A nanobody against a bacterial DUF559 domain-containing protein

The starting design was a 113-residue nanobody that sat against a bacterial DUF559 domain-containing protein, using both its CDR loops and its framework. Structures and outcomes here all came from computer prediction, with nothing measured in the laboratory.

Target: MDIGRARTLRKHLTEAEQRLWQELKRRQLAGMKFRRQQLIGPFIVDFVCFERRVIVEVDGGQYAEQSQYDADRTRWLEAQGYRVLRFWNNEVLAQTDAVAQAILECVDRRV

Starting nanobody: EVQLVESGGGVVQPGGSLRLSCVASRIDFSRYQMAWYRQTPGNQRDWLATITPGGITIYADSVKGRFTVSRDNAKNTVYLQMNSLRPEDTALYYCRDLNTDYWGQGTLVTVSS

A model of the two together, with the target as the first chain:
Amino acid sequence: MDIGRARTLRKHLTEAEQRLWQELKRRQLAGMKFRRQQLIGPFIVDFVCFERRVIVEVDGGQYAEQSQYDADRTRWLEAQGYRVLRFWNNEVLAQTDAVAQAILECVDRRV
Amino acid sequence: EVQLVESGGGVVQPGGSLRLSCVASRIDFSRYQMAWYRQTPGNQRDWLATITPGGITIYADSVKGRFTVSRDNAKNTVYLQMNSLRPEDTALYYCRDLNTDYWGQGTLVTVSS
């Protein structure tokens, strides 16, 4: 996996990724520090909060056959202690606040 | 191994209602986002709705206000209540979570007078 390509990919964020980033940046979502397009092992993830061990992926289309899902990648990230949440681009664009709330509920404090 | 069984499809008149069910064989079902999709012949499976483990729902514009997704974690089941059905809702309906690559056979909904 090429780290230099990760930086290039960040400059080509989709509209949905940009929209969600506006909700996650600057610790706006319950004080969580999210980072974009981070390398974790051999994989680049869309968003991660290392402190809470949550990864958020915004998948490229509304059509299931266009999913970038990779079972081995997901299993590996989960084995490292991360919870992986996935949303479609149009989920994010249509209801950004609901997606942000879902992320918060996933990583909610104790209980 | 994950298996998904959709049911509740049938023939209904325009303006009518149907409730679809999806039973998932998955350990710790309560931890997973679940989603509904539909497919017409020759086309890809179009996303309709998502429900999170905590019950937050998200809808595609095409069905918002007409369809309601819910879940019963004790039964490993997700539901899609479909109201005000239109002929363009005719499709094969599927459920799935985004963290698997498994599909069931789907359940057919036909909206016809």
């Amino acid at each position: 996996m090429d780290i230099g390509r990760a930086r290039t990919l960040r400059k080509h964020l989709t509209e949905a990724e940009q929209r969600l980033w506006q909700e996650l940046k600057r610790r706006q979502l319950a004080g969580m520090k999210f980072r974009r397009q981070q390398l974790i092992g051999p994989f680049i993830v869309d968003f991660v909060c290392f402190e809470r061990r949550v990864i958020v992926e915004v998948d490229g289309g509304q059509y299931a056959e266009q999913s970038q899902y990779d079972a081995d990648r997901t299993r590996w990230l989960e084995a490292q202690g991360y919870r992986v949440l996935r949303f479609w681009n149009n989920e994010v664009l249509a209801q950004t606040d609901a997606v942000a709330q879902a992320i918060l509920e996933c990583v909610d404090r104790r209980v | 191994e994950v298996q998904l069984v959709e049911s509740g499809g049938g023939v209904v008149q325009p303006g009518g209602s149907l409730r679809l069910s999806c039973v998932a064989s998955r350990i710790d079902f309560s931890r997973y986002q679940m989603a509904w999709y539909r497919q017409t012949p020759g086309n890809q499976r179009d996303w309709l709705a998502t429900i999170t483990p905590g019950g937050i729902t998200i809808y595609a514009d095409s069905v918002k206000g007409r369809f309601t997704v819910s879940r019963d974690n004790a039964k490993n089941t997700v539901y899609l209540q479909m109201n005000s059905l239109r002929p363009e809702d005719t499709a094969l309906y599927y459920c799935r979570d985004l963290n698997t690559d498994y599909w069931g056979q789907g359940t057919l909904v036909t909206v016809s007078s």

Numbering runs sequentially along each chain, not by an antibody scheme. The binder's CDR1 and CDR3 met the target strand spanning R83 to W88, with CDR3 also reaching target Y69. CDR2 lay along the mostly helical stretch from target E91 to E105, while the framework covered target Q62 to E65 and W88. Substitutions always refer to the binder, and each variant was built on and compared with the best design so far.

The first variant, I58L with L98V and D101V, was predicted to bind more weakly. Binder I58 in CDR2 had packed against target F87, E91, Q95 and V99. In CDR3, D101 had rested on target Y69, and L98 had only grazed the surface. The variant could not be placed reliably, so its contacts offered no explanation.

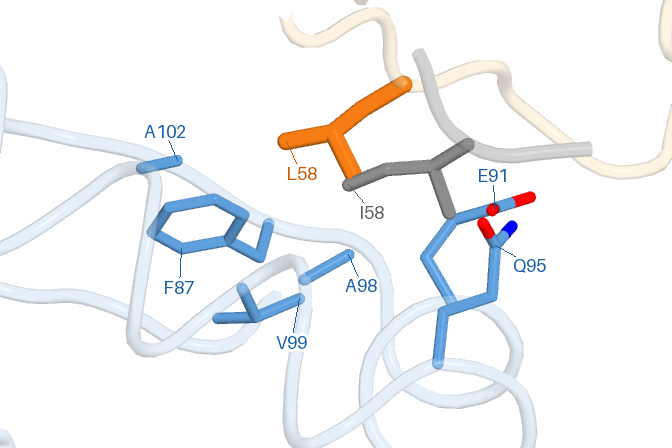
I58L near target F87, E91, Q95 and V99, with the old side chain gray, the new one orange and target residues blue. The close-ups each come from a single predicted structure, whose polar contacts are dashed; the text follows the consensus of the predictions, so the two can differ.

G54T, L98F and D101G together also gave weaker predicted binding, with no dependable pose. Binder G54 in CDR2 had just brushed target E105. Both variants so far had removed the aspartate at binder position 101, a possible shared cause, though neither tested it alone.

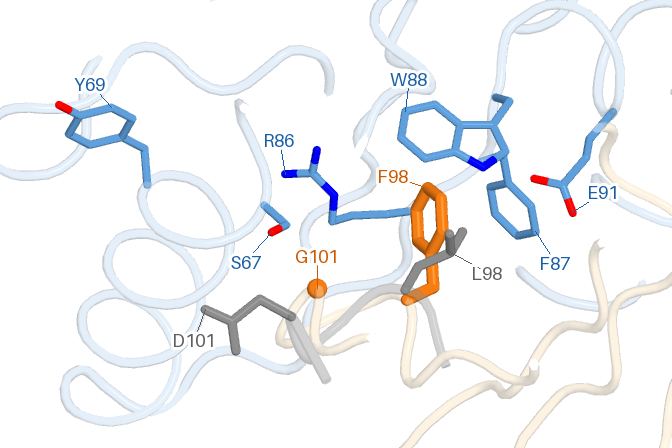
L98F and D101G near target Y69, R86, W88 and E91.

With R31K and L98K, the nanobody was predicted to bind much more tightly, and both substitutions were kept. Binder R31 in CDR1 had sat near the like charge of target R83, whereas K31 made no lasting contact. K98 hydrogen-bonded with target R86, packed against it and formed a salt bridge with target E91. Lysine's long reach and positive tip plausibly suited this spot better than leucine, although relief of repulsion at position 31 may also have contributed.

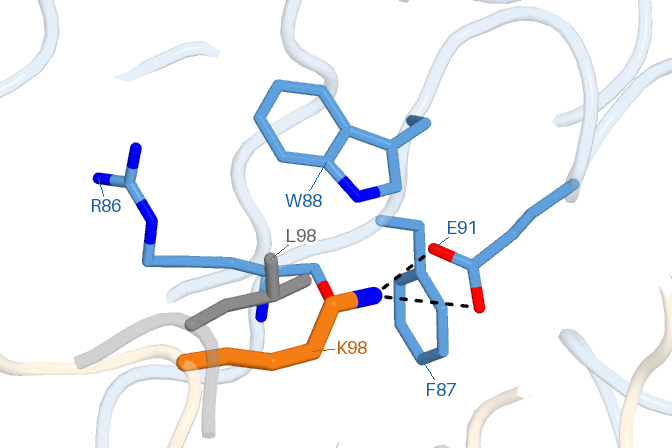
L98K beside target R86, W88 and E91.

Adding G54L and Y59R in CDR2 weakened predicted binding. Binder L54 packed on target E105 and R109, and R59 kept the backbone hydrogen bond to target Q95. Packing on target W88 passed from binder Y37 to R96 and K98, and binder R45 lost contacts with target E65. These shifts may have outweighed the leucine's added packing.

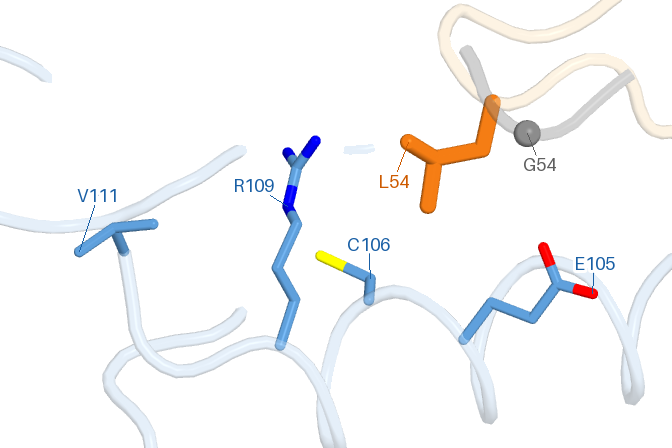
G54L beside target E105 and R109.

The variant carrying I56H and I58G was predicted to bind far more weakly and had no trustworthy placement. Binder I56 had covered target A98, Q101, A102 and E105, next to the patch under I58. A more polar ring and a residue without a side chain probably left this partly nonpolar surface poorly covered.

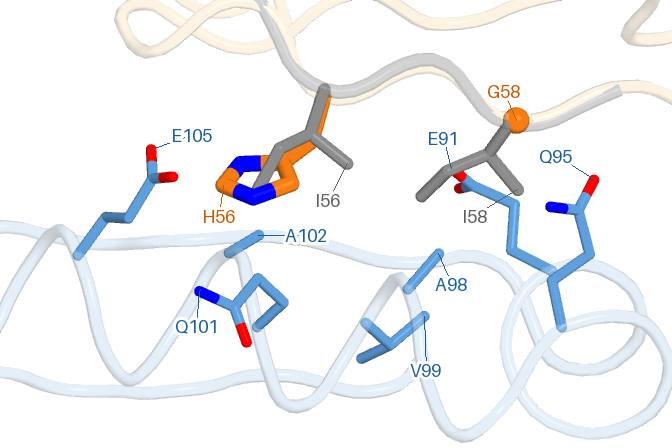
I58G and I56H, laid onto the earlier design's pose, near target Q95, A98, V99 and A102.

I56L with K98M likewise gave much weaker predicted binding and an uncertain pose. Methionine is about as long as lysine but uncharged, so it could not keep the salt bridge to target E91. That was a plausible cost, though leucine's different branching at binder position 56 could also have mattered.

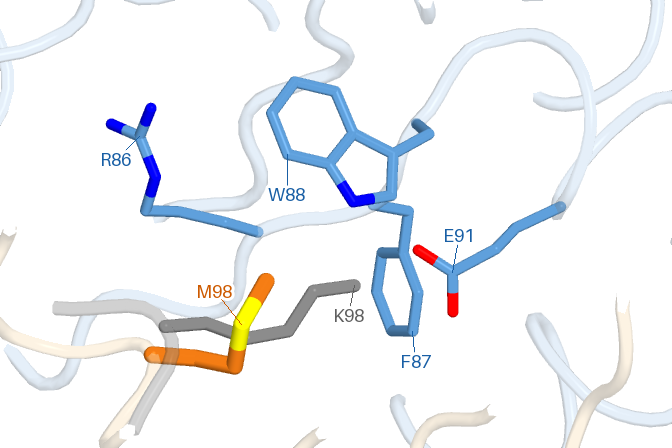
K98M, laid onto the earlier design's pose, near target R86 and E91.

The CDR3 pair K98E and N99S was predicted to bind far more weakly, again without a reliable complex. In the earlier pose, glutamate would have faced the like charge of target E91. Serine was also shorter than binder N99, which had packed on target T74 and hydrogen-bonded to the backbone of target V84.

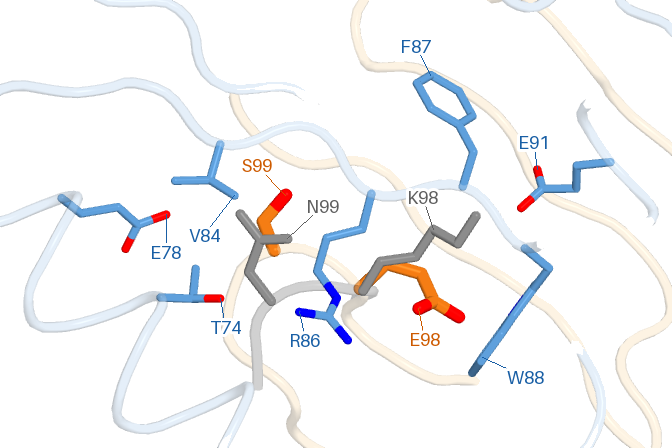
K98E and N99S, laid onto the earlier design's pose, near target T74, V84, R86 and E91.

Y32A with I58F was predicted to bind more tightly and became the best design so far. Binder Y32 in CDR1 had scarcely reached target E78, and A32 made no regular contact. F58 met the same target residues as isoleucine had: F87, E91, Q95, A98 and V99. Its broader ring may have filled the patch better, but Y32A could also have helped, since nearby binder K31 now engaged target R83. The backbone hydrogen bond to target Q95 moved from binder Y59 to T57.

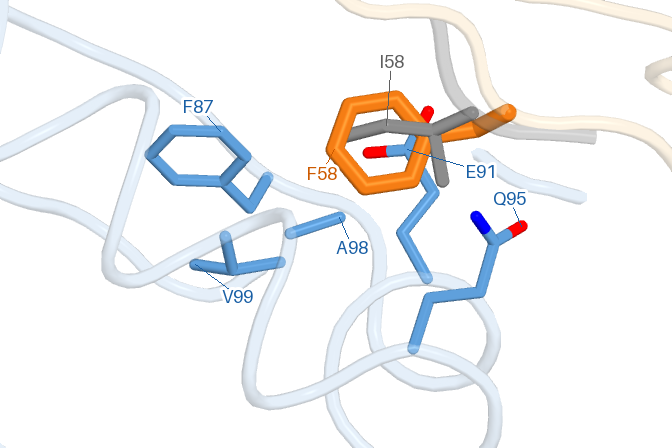
I58F beside target F87, E91, Q95, A98 and V99.

Predicted binding became much weaker with F58Q and Y59L, and no convincing pose emerged. Binder Y59 had by then only skimmed target Q95, so the likelier cost was trading the well-packed phenyl ring for a flexible, polar amide.

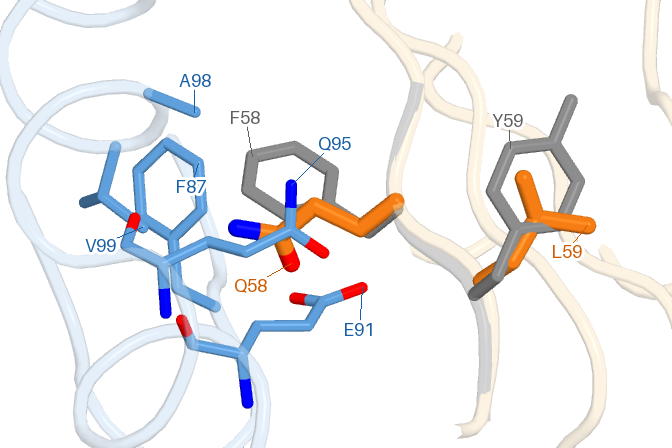
F58Q and Y59L, laid onto the earlier design's pose, near target F87, Q95 and V99.

F58Y with N99G was also predicted to bind far more weakly, with its placement unresolved. Tyrosine kept the ring but added a hydroxyl that the patch may not have accommodated. Glycine removed a side chain that had hydrogen-bonded to target V84 and R86, and it may have loosened CDR3.

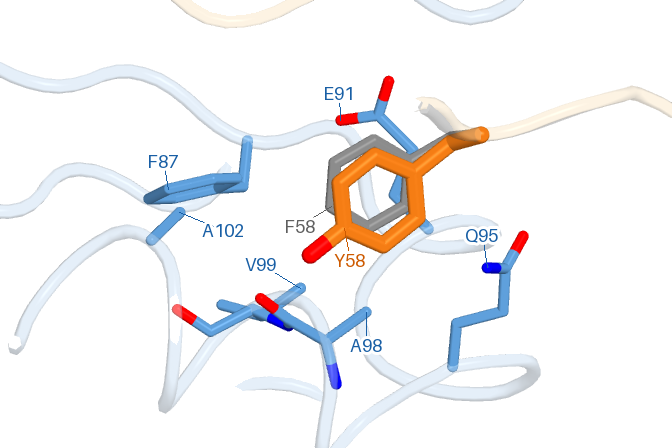
F58Y, laid onto the earlier design's pose, near target F87, E91, A98 and V99.

The CDR2 substitutions P53L and I56L produced much weaker predicted binding. Like the proline before it, binder L53 made only glancing contact. L56 still packed on target Q101 and A102 but no longer on A98, and backbone hydrogen bonds from binder K31 to target R83 and binder R45 to target E65 disappeared. Losing proline's rigidity or isoleucine's shape may have shifted the fit.

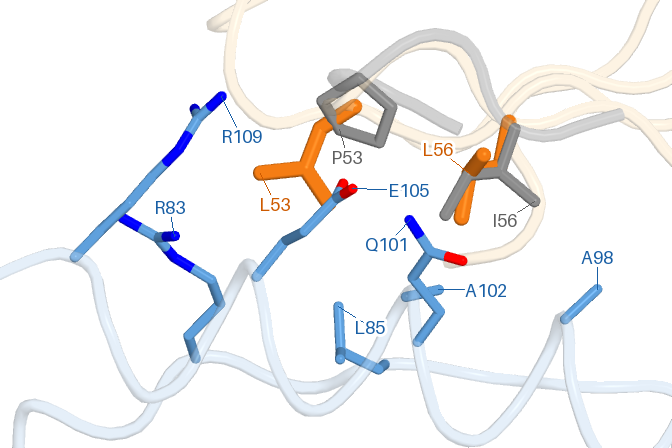
I56L and P53L near target R83, A98, Q101 and A102.

Combining T50V, I56Y and F58N gave a variant predicted to bind far more weakly, without a credible pose. Valine lacked the hydroxyl with which binder T50 had hydrogen-bonded to target E91. Tyrosine added bulk over the target helix, and asparagine removed the ring at position 58. Any of these could have disrupted CDR2's fit.

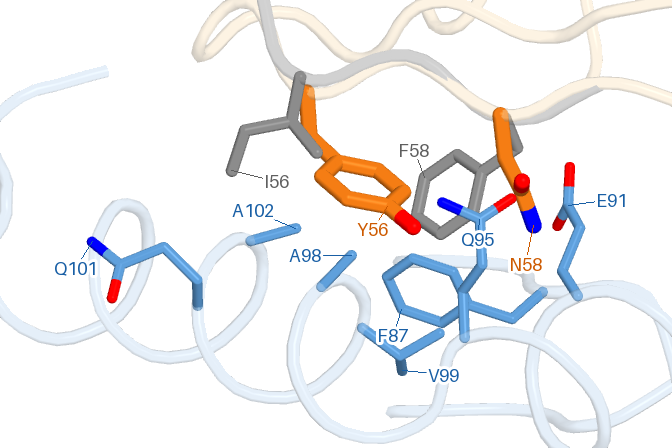
F58N and I56Y, laid onto the earlier design's pose, near target E91, A98, V99 and A102.

K31Y with R96Q was predicted to bind much more weakly. Binder Y31 packed on target R83 and R109 and hydrogen-bonded to the backbone of target V111. In CDR3, Q96 lost arginine's faint contact with target Y69, and binder N99 and D101 also let go of that tyrosine. Gains at CDR1 apparently did not make up for a less well seated CDR3.

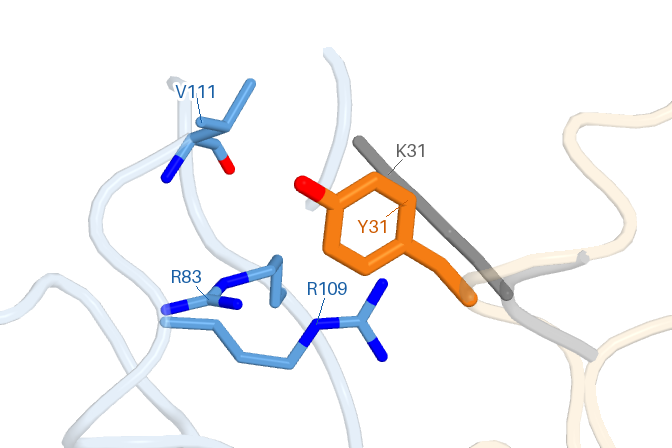
K31Y beside target R83, R109 and V111.

For F58Q, Y59W and N99S, the prediction was again far weaker binding, with no settled pose. Glutamine at binder position 58 had now fared poorly in two combinations, consistent with a preference for nonpolar packing there. Serine at position 99 had also done so twice, so the cause remained ambiguous.

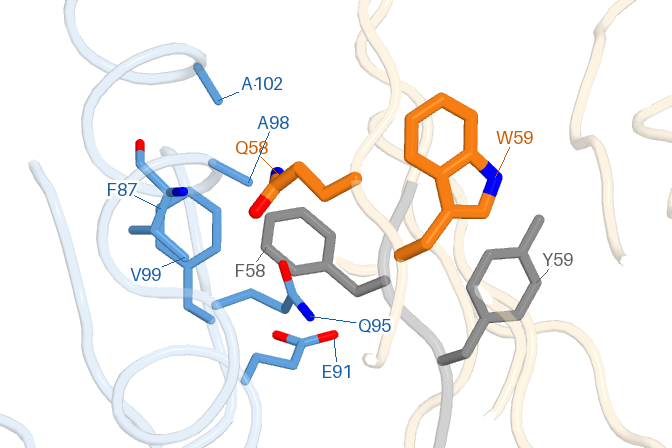
F58Q and Y59W, laid onto the earlier design's pose, near target F87, Q95 and V99.

Q33D with I56N was predicted to bind far more weakly, and in a different pose. Binder Q33 in CDR1 had packed on target L85 and hydrogen-bonded to the backbone of target R86. D33 instead met target Y69 and formed a salt bridge with target R73, while N56 left the helix for target P42. The new salt bridge seemingly could not replace the original anchors.

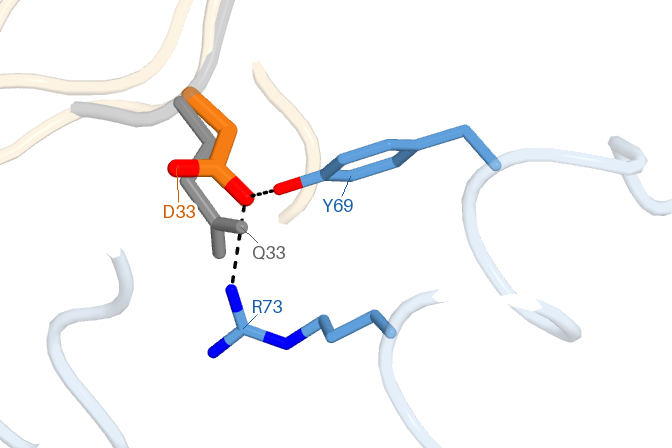
Q33D beside target Y69 and R73, with the old binder laid onto the new pose.

T52V, G54S and N99V together were predicted to bind more tightly and were kept. Binder V52 turned a light touch on target A102 into packing, and S54 hydrogen-bonded to target E105. V99 gave up asparagine's hydrogen bonds to target V84 and R86, but packed on V84 and kept the backbone bond to target Y69. Binder Y37 and R96 gained hydrogen bonds, while R45 lost backbone bonds. Small side chains matched to their neighbors plausibly helped, though none was tested alone.

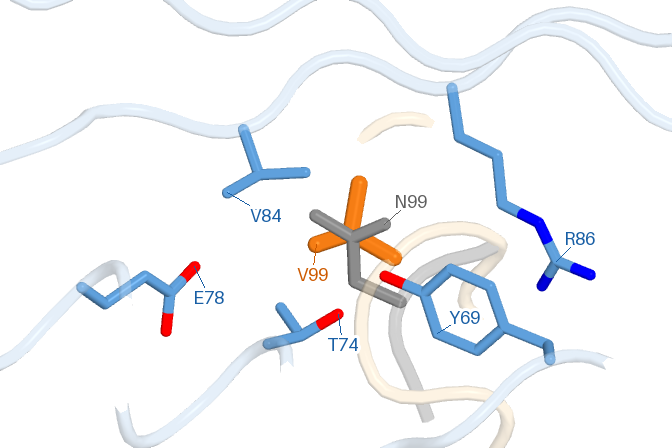
N99V near target Y69, V84 and R86.

This variant was the best overall, with a confidently modelled interface and much tighter predicted binding than the start. It carried R31K, Y32A, T52V, G54S, I58F, L98K and N99V.

Final nanobody: EVQLVESGGGVVQPGGSLRLSCVASRIDFSKAQMAWYRQTPGNQRDWLATIVPSGITFYADSVKGRFTVSRDNAKNTVYLQMNSLRPEDTALYYCRDKVTDYWGQGTLVTVSS

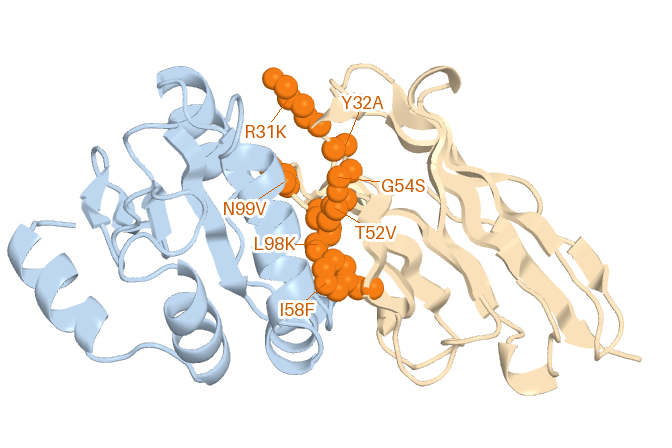
The final complex, with the target pale blue, the binder pale orange and side chains that differ from the start as orange spheres.

Because substitutions always came in groups, the preferences at single positions are inferences. In CDR2, the predictions favored nonpolar cover for the target surface from E91 to A102, supplied by binder F58, I56 and V52, with small hydroxyl side chains at binder positions 50 and 54 bonding to target E91 and E105. Along the target strand, they favored binder K98 reaching R86 and E91, Q33 bonding to the R86 backbone, and V99 packing on V84. Binder D101 held target Y69 and R86, while framework Y37 and W47 covered target Q62 and W88.

The predictions argued against polar residues or glycine at binder position 58, replacing I56, removing or reversing the charge of K98, and serine or glycine at position 99. They also gave little support to bulky additions at positions 31 and 54, where new contacts came with losses elsewhere.